Varying an antibody Fv against human FDXACB1

A phenylalanine in a loop, just past a pair of lysines, marks the site considered here on human ferredoxin-fold anticodon-binding domain-containing protein 1 (FDXACB1).

Target sequence: LYPPCYVHDVSFWIDQKKGFDELEFHTVARAVSQDTIISIQFLSRFQHPKTQQVSLCYRLTYQTCDKALTQQQVASMQSQFRKEIQQHLYVIPR

Starting Fv: VH: QVQLVQSGAEVKKPGATVKISCKVSGYTFDVYYMHWVQQAPGKGLEWMGRVDPDDGITKYDPKFQGRVTITADTSTDTAYMELSSLRSEDTAVYYCARDYYPEISYKRYFDYWGQGTLVTVSS VL: DIVMTQSPDSLAVSLGERATINCKSSQSVLTHPDNKNYLAWYQQKPGQPPKLLIYYASTRESGVPDRFSGSGSGTDFTLTISSLQAEDVAVYYCQQYYGHPTFGQGTKLEQL

Structure prediction before any mutation:
């Protein structure tokens, strides 16, 4: 049987002048989750038709092989990740 | 036409500080990032850091963190790079370079460069 | 840091012949939102600043002769000069801009 696996999506508006640093996004994910995020998948890009603002959506998969994760632990990691990307990547979570 | 004009060559002693200017013309200064790149004699190019002239936010390469200060003055359309605690290995040509501004990502290639400023650090 | 490794370190090519310079990154420079390789090529002649030749791995900068072409994806990239001219003698650098900018060590291209 497989260890439990948790999937959370994150979407956010980017600062188009500052740009989006995808490498830093991965670095923040690794740091916050202590490598518990095993997959980061880009899902979509959306451009608001009136404001021209761009949002991005990524899917994060949390899993370990050697200890059980709880939904509460993953939710805490996800919450912290949302805070960290806002601070480090100048994004606005949706 | 876009121009980046740097201040002249400098000779410094170890432990001193140098401040190089890069005055721009031909484009809207606060729209594009300004970067600084070091090239030691006979060596390759090494990125030092950048500033957003619009809000003054910077990012530096860890190699130079703590010794480099990059600033911008939008009233004179001039960027500056200050390198302190100079060492003999800081002898190099220093370039300012403009970041091309894309729609999505912030880190880009350098489409316009200053002419370079030679800094010589000798004991 | 993303380490950029060029090969060869130097290259001698006869006028009119093809020159090929390779660049390898320590990790992928393909960004997903844009689906573009954040890889540039520069030419630098003695006493001059670098001059941008290619961006997004394969897009030629305005004013660059069509004998210059870039190719590759992910981690492996190539700059090709299809028919060498005397003015192409220079040092060539690849540069990634997926993370903070890092450059290859340079490839010196000489006329054989």
């Amino acid at each position: 049987l497989y260890p439990p696996c948790y999937v959370h999506d994150v979407s956010f508006w980017i600062d188009q002048k500052k740009g989006f640093d995808e490498l830093e996004f991965h670095t923040v994910a690794r740091a916050v989750s202590q490598d518990t995020i095993i997959s980061i998948q880009f899902l979509s890009r959306f451009q608001h038709p009136k404001t021209q603002q761009v949002s991005l959506c990524y899917r994060l998969t949390y899993q370990t092989c050697d200890k059980a994760l709880t939904q509460q632990q993953v939710a805490s990691m996800q919450s912290q990740f949302r805070k960290e990307i806002q601070q480090h990547l100048y994004v606005i979570p949706r | 036409q876009v121009q980046l004009v740097q201040s002249g060559a400098e000779v410094k002693k170890p432990g001193a500080t140098v401040k190089i200017s890069c005055k721009v013309s031909g484009y809207t200064f606060d729209v594009y990032y300004m970067h600084w790149v070091q090239q030691a004699p006979g060596k390759g190019l090494e990125w030092m850091g950048r500033v957003d002239p619009d809000d003054g936010i910077t990012k530096y390469d860890p190699k130079f963190q703590g010794r480099v200060t990059i600033t911008a003055d939008t009233s004179t359309d001039t960027a500056y790079m200050e390198l302190s605690s100079l060492r003999s290995e800081d002898t190099a040509v220093y370039y300012c370079a403009r970041d091309y501004y894309p729609e999505i990502s912030y880190k880009r290639y350098f489409d316009y460069w200053g002419q370079g400023t030679l800094v010589t650090v000798s004991s | 840091d993303i380490v950029m490794t060029q090969s060869p370190d130097s290259l001698a090519v006869s006028l009119g012949e093809r020159a090929t310079i390779n660049c390898k990154s320590s990790q992928s420079v393909l960004t997903h939102p844009d689906n573009k390789n954040y890889l540039a090529w520069y030419q630098q002649k003695p006493g001059q600043p670098p001059k941008l030749l290619i961006y997004y791995a394969s897009t030629r900068e305005s004013g660059v002769p069509d004998r210059f072409s870039g190719s590759g994806s992910g981690t492996d990239f190539t700059l090709t000069i299809s028919s060498l001219q005397a003015e192409d003698v220079a040092v060539y650098y690849c540069q990634q801009y997926y993370g903070h900018p890092t450059f290859g060590q340079g490839t010196k291209l000489e006329q054989l």

Every structure and outcome below came from computational prediction, and none was measured at the bench. Antibody residues carry HC or LC for the heavy or light chain and are numbered sequentially along each, while residues without a prefix belong to the target. Each variant was made from the current lead, initially the starting Fv, which could not be placed on the target with confidence.

LC P33Y, in CDR-L1, was predicted to be tolerated. The tyrosine lay against F20, F42 and L56 and hydrogen-bonded to the F20 backbone, while its own backbone bonded to R45. Plausible as these contacts looked, they brought no advantage, and the proline stayed.

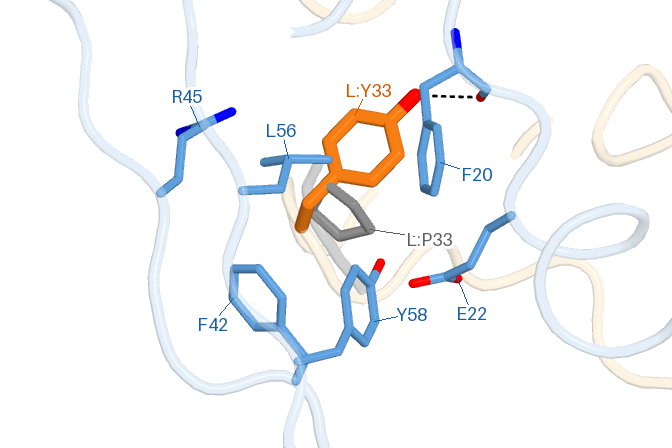
LC P33Y beside target F20, F42, R45 and L56, with the old side chain in gray, the new one in orange and target residues in blue. Each close-up shows one of several predicted models, with close polar atoms joined by dashes; the discussion ignores those that don't recur across predictions.

LC P33R gave a predicted loss. Neither this variant nor the start had a reliable placement, so contacts could not explain the difference. A charged side chain may simply have been a poor match for the hydrophobic patch nearby.

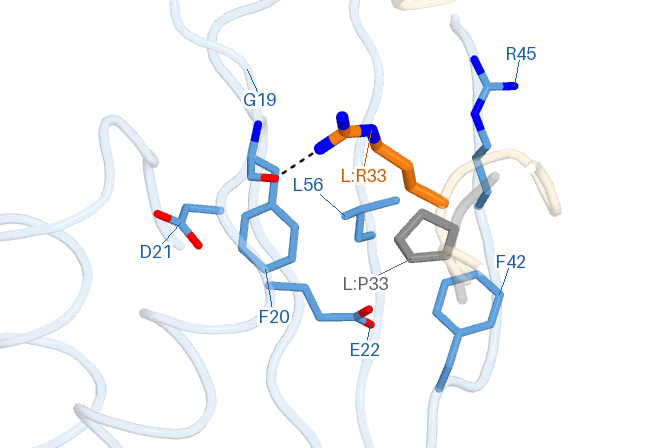
LC P33R with target F20, E22, F42, R45 and L56.

With HC V31D, in CDR-H1, the modelled interaction got stronger. The Fv now had a credible position, although the aspartate only grazed K17. Charges attract at a distance, so an acid near this lysine may have helped without a close contact. This variant became the current lead.

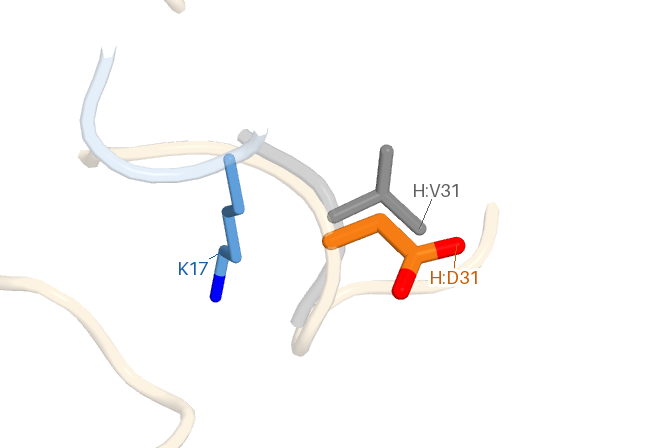
HC V31D near target K17.

HC D52R, in CDR-H2, was predicted to be severely damaging. The aspartate had formed salt bridges with K17 and K18, and with arginine there the Fv no longer had a dependable placement. Reversing the charge probably turned attraction to the lysines into repulsion.

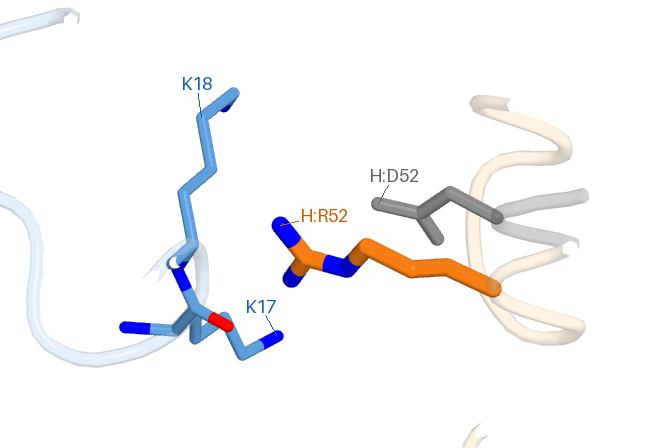
HC D52R with target K17 and K18.

HC K107M, in CDR-H3, left the prediction essentially unchanged. Neither lysine nor methionine kept a consistent contact with the target. Nearby, HC E103 traded a backbone hydrogen bond to Q16 for packing and a salt bridge with R45, and HC I104 met V54. These shifts yielded no net benefit, and the substitution was not kept.

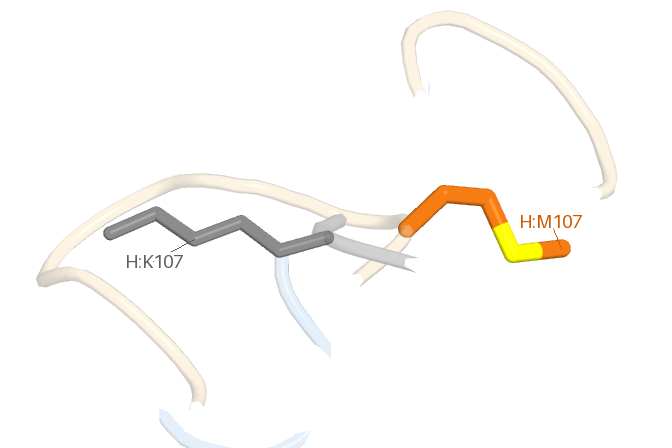
HC K107M, with no target residue near enough to be drawn.

HC S105Q, in the same loop, was expected neither to help nor to hurt. Where serine had only brushed G19 and F20, glutamine rested on F20 and hydrogen-bonded to the E22 backbone. Gains elsewhere, including a salt bridge from HC D31 to K17, may have been offset by the loss of backbone hydrogen bonds from HC D30 to K17 and HC E103 to Q16. The current lead stood.

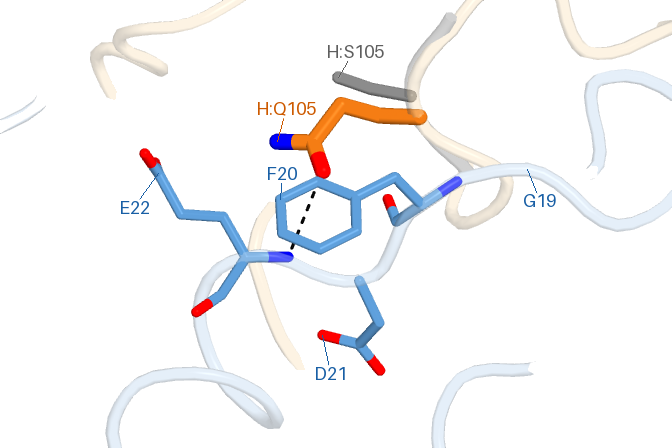
HC S105Q alongside target G19, F20, D21 and E22.

With HC K107Q, the modelled interface probably deteriorated. Glutamine, like lysine, found no lasting partner. Packing shifted elsewhere, appearing at K17, K18 and V54 but disappearing between HC Y106 and G19 and between LC P33 and F20. That mixed picture offered no clear cause.

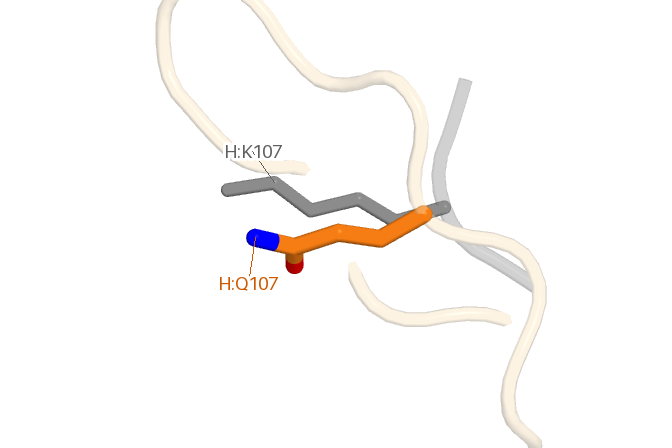
HC K107Q, shown without target residues because none lies close enough.

HC K107W produced a large predicted gain. Tryptophan hydrogen-bonded to D21, a contact that lysine, methionine and glutamine had not made, although HC E103 lost its backbone bond to Q16. The rigid indole ring may have held its NH donor toward the target in a way that flexible side chains could not. HC K107W joined HC V31D in the current lead.

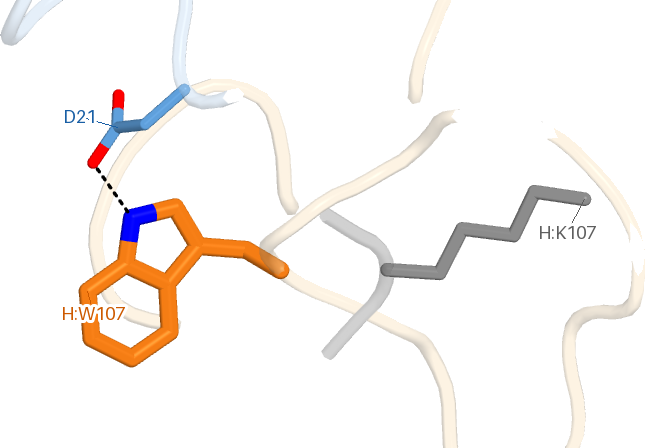
HC K107W next to target D21.

LC P33I + LC Y98G made the modelled interaction much weaker. Isoleucine covered F20, F42 and L56 just as proline had. In CDR-L3, however, LC Y98 had hydrogen-bonded to E22 and leaned on E22 and L23 in the target's helix, whereas glycine scarcely reached the surface. LC H32 also lost its packing with E22. Removal of the tyrosine was the likelier cause, but neither substitution was tested alone.

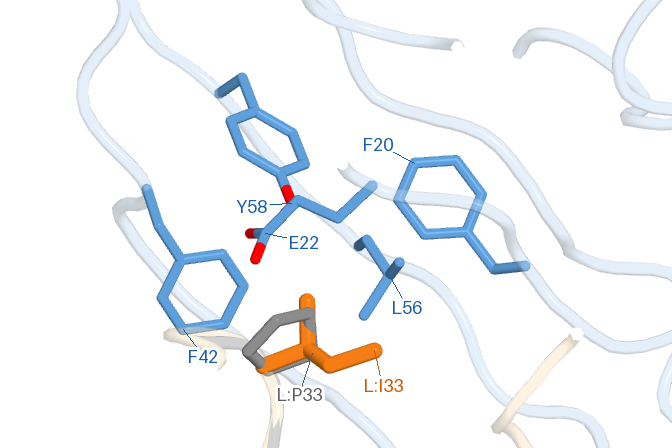
LC P33I among target F20, E22, F42, L56 and Y58.

HC D54Y + LC Y98F was expected to hurt. The new tyrosine in CDR-H2 gave up a salt bridge with K17. Phenylalanine, which lacks tyrosine's hydroxyl, stayed against L23 but lost E22. The main-chain hydrogen bond between HC Y106 and F20 also disappeared. Each substitution removed a polar contact, so either could have contributed.

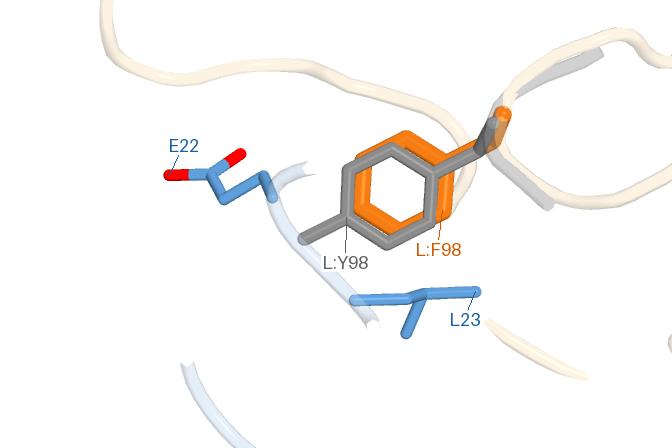
LC Y98F facing target E22 and L23.

For HC D54Q + HC S105Y + LC H32P, the predicted loss was large. Glutamine forfeited the salt bridge with K17, while the new tyrosine settled against F20. LC H32 had packed against E22 and hydrogen-bonded to it through both backbone and side chain. Proline, which can donate no hydrogen bond, retained only the contact with F42, and neighboring LC P33 came away from F20 and L56. A disturbed CDR-L1 was a reasonable explanation, though the individual effects could not be separated.

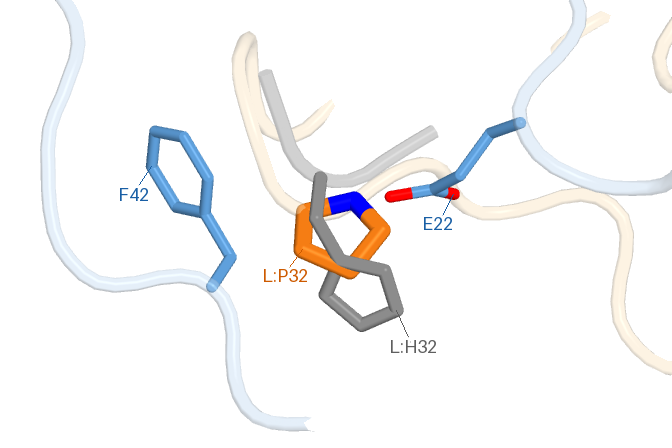
LC H32P with target E22 and F42.

With HC D54E + HC I57E + LC T31Y, the modelled interface improved greatly. HC E54 preserved the salt bridge with K17. HC I57 had hardly reached K18, but glutamate formed a salt bridge with it and also packed against and hydrogen-bonded to Y90. LC T31 had only skimmed E22, whereas tyrosine lay across F20 and E22 and bonded to the F20 backbone. Better charge pairing and broader aromatic contact may both have mattered, and the substitutions entered the current lead together.

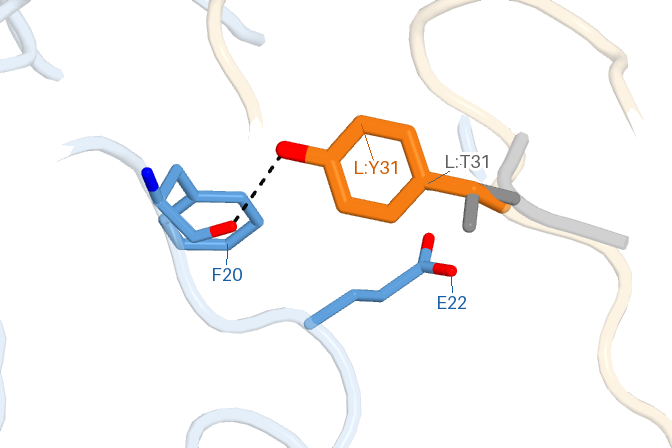
LC T31Y beside target F20 and E22.

HC E54Q + HC Y101Q was predicted to be tolerated, without an advantage, and was not carried forward. HC Q54 replaced the salt bridge to K17 with a hydrogen bond. In CDR-H3, HC Q101 exchanged packing on K17 for a hydrogen bond to the Q16 backbone. A charge at HC position 54 thus seemed dispensable here, perhaps because neighboring acids still engaged the lysines, or because the second substitution compensated.

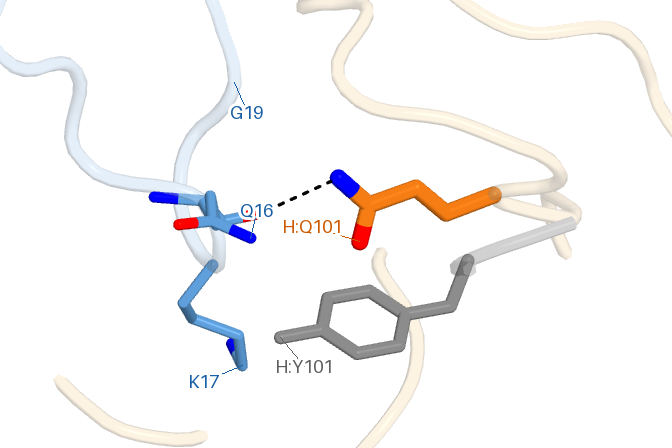
HC Y101Q near target Q16, K17 and G19.

LC P33W weakened the modelled interaction sharply. Tryptophan kept proline's contacts with F20, F42 and L56 and added E22 and a backbone bond to R45. Yet LC Y31 lost its packing and hydrogen bond with F20, and LC H32 lost its backbone bond to E22. The bulky ring appeared to gain contacts at its neighbors' expense. Tyrosine had been tolerated here, but in a design without LC Y31 or a settled position to disrupt.

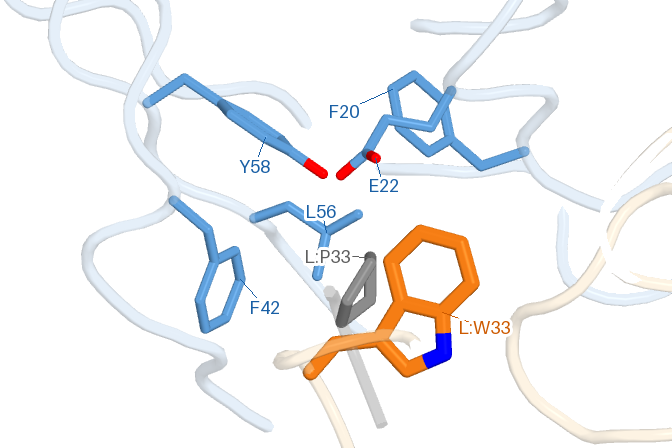
LC P33W among target F20, E22, F42, L56 and Y58.

The best design overall carried HC V31D + HC D54E + HC I57E + HC K107W + LC T31Y. It had a confidently modelled interface and showed a large predicted gain over the start.

Final Fv: VH: QVQLVQSGAEVKKPGATVKISCKVSGYTFDDYYMHWVQQAPGKGLEWMGRVDPEDGETKYDPKFQGRVTITADTSTDTAYMELSSLRSEDTAVYYCARDYYPEISYWRYFDYWGQGTLVTVSS VL: DIVMTQSPDSLAVSLGERATINCKSSQSVLYHPDNKNYLAWYQQKPGQPPKLLIYYASTRESGVPDRFSGSGSGTDFTLTISSLQAEDVAVYYCQQYYGHPTFGQGTKLEQL

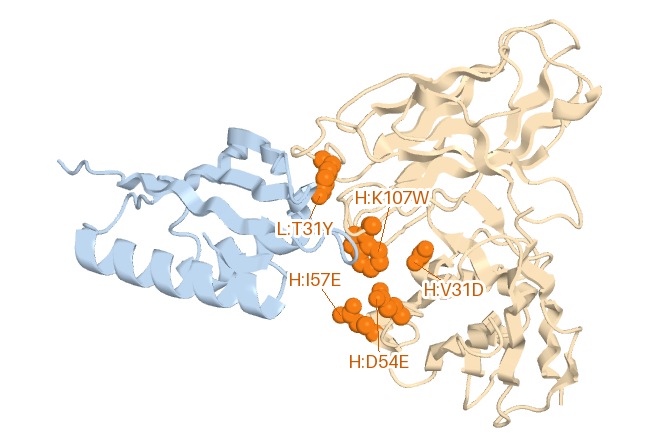
The final complex, with the target in pale blue, the Fv in pale orange and side chains that differ from the start as orange spheres.

For this target, the predictions favored acidic side chains around K17 and K18. HC D52, HC E54, HC D55 and HC E57 supplied the salt bridges, with HC D31 helping from the edge. In CDR-H3, they favored HC I104 and HC Y106, whose backbones paired with that of F20 while their side chains packed on the surrounding surface, and tryptophan at HC position 107 to reach D21. On the light chain, they favored a compact proline at position 33 against F20, F42 and L56, with rings capable of hydrogen bonding around E22: LC Y31, LC H32 and LC Y98. Support for those last three came only from modelled contacts and combined substitutions.

The predictions argued against arginine at HC position 52, against arginine or tryptophan at LC position 33, and against combinations that stripped away hydrogen bonds to E22. They also favored judging a substitution by its effect on the whole loop, since extra contacts at one residue did not guarantee a better modelled interface.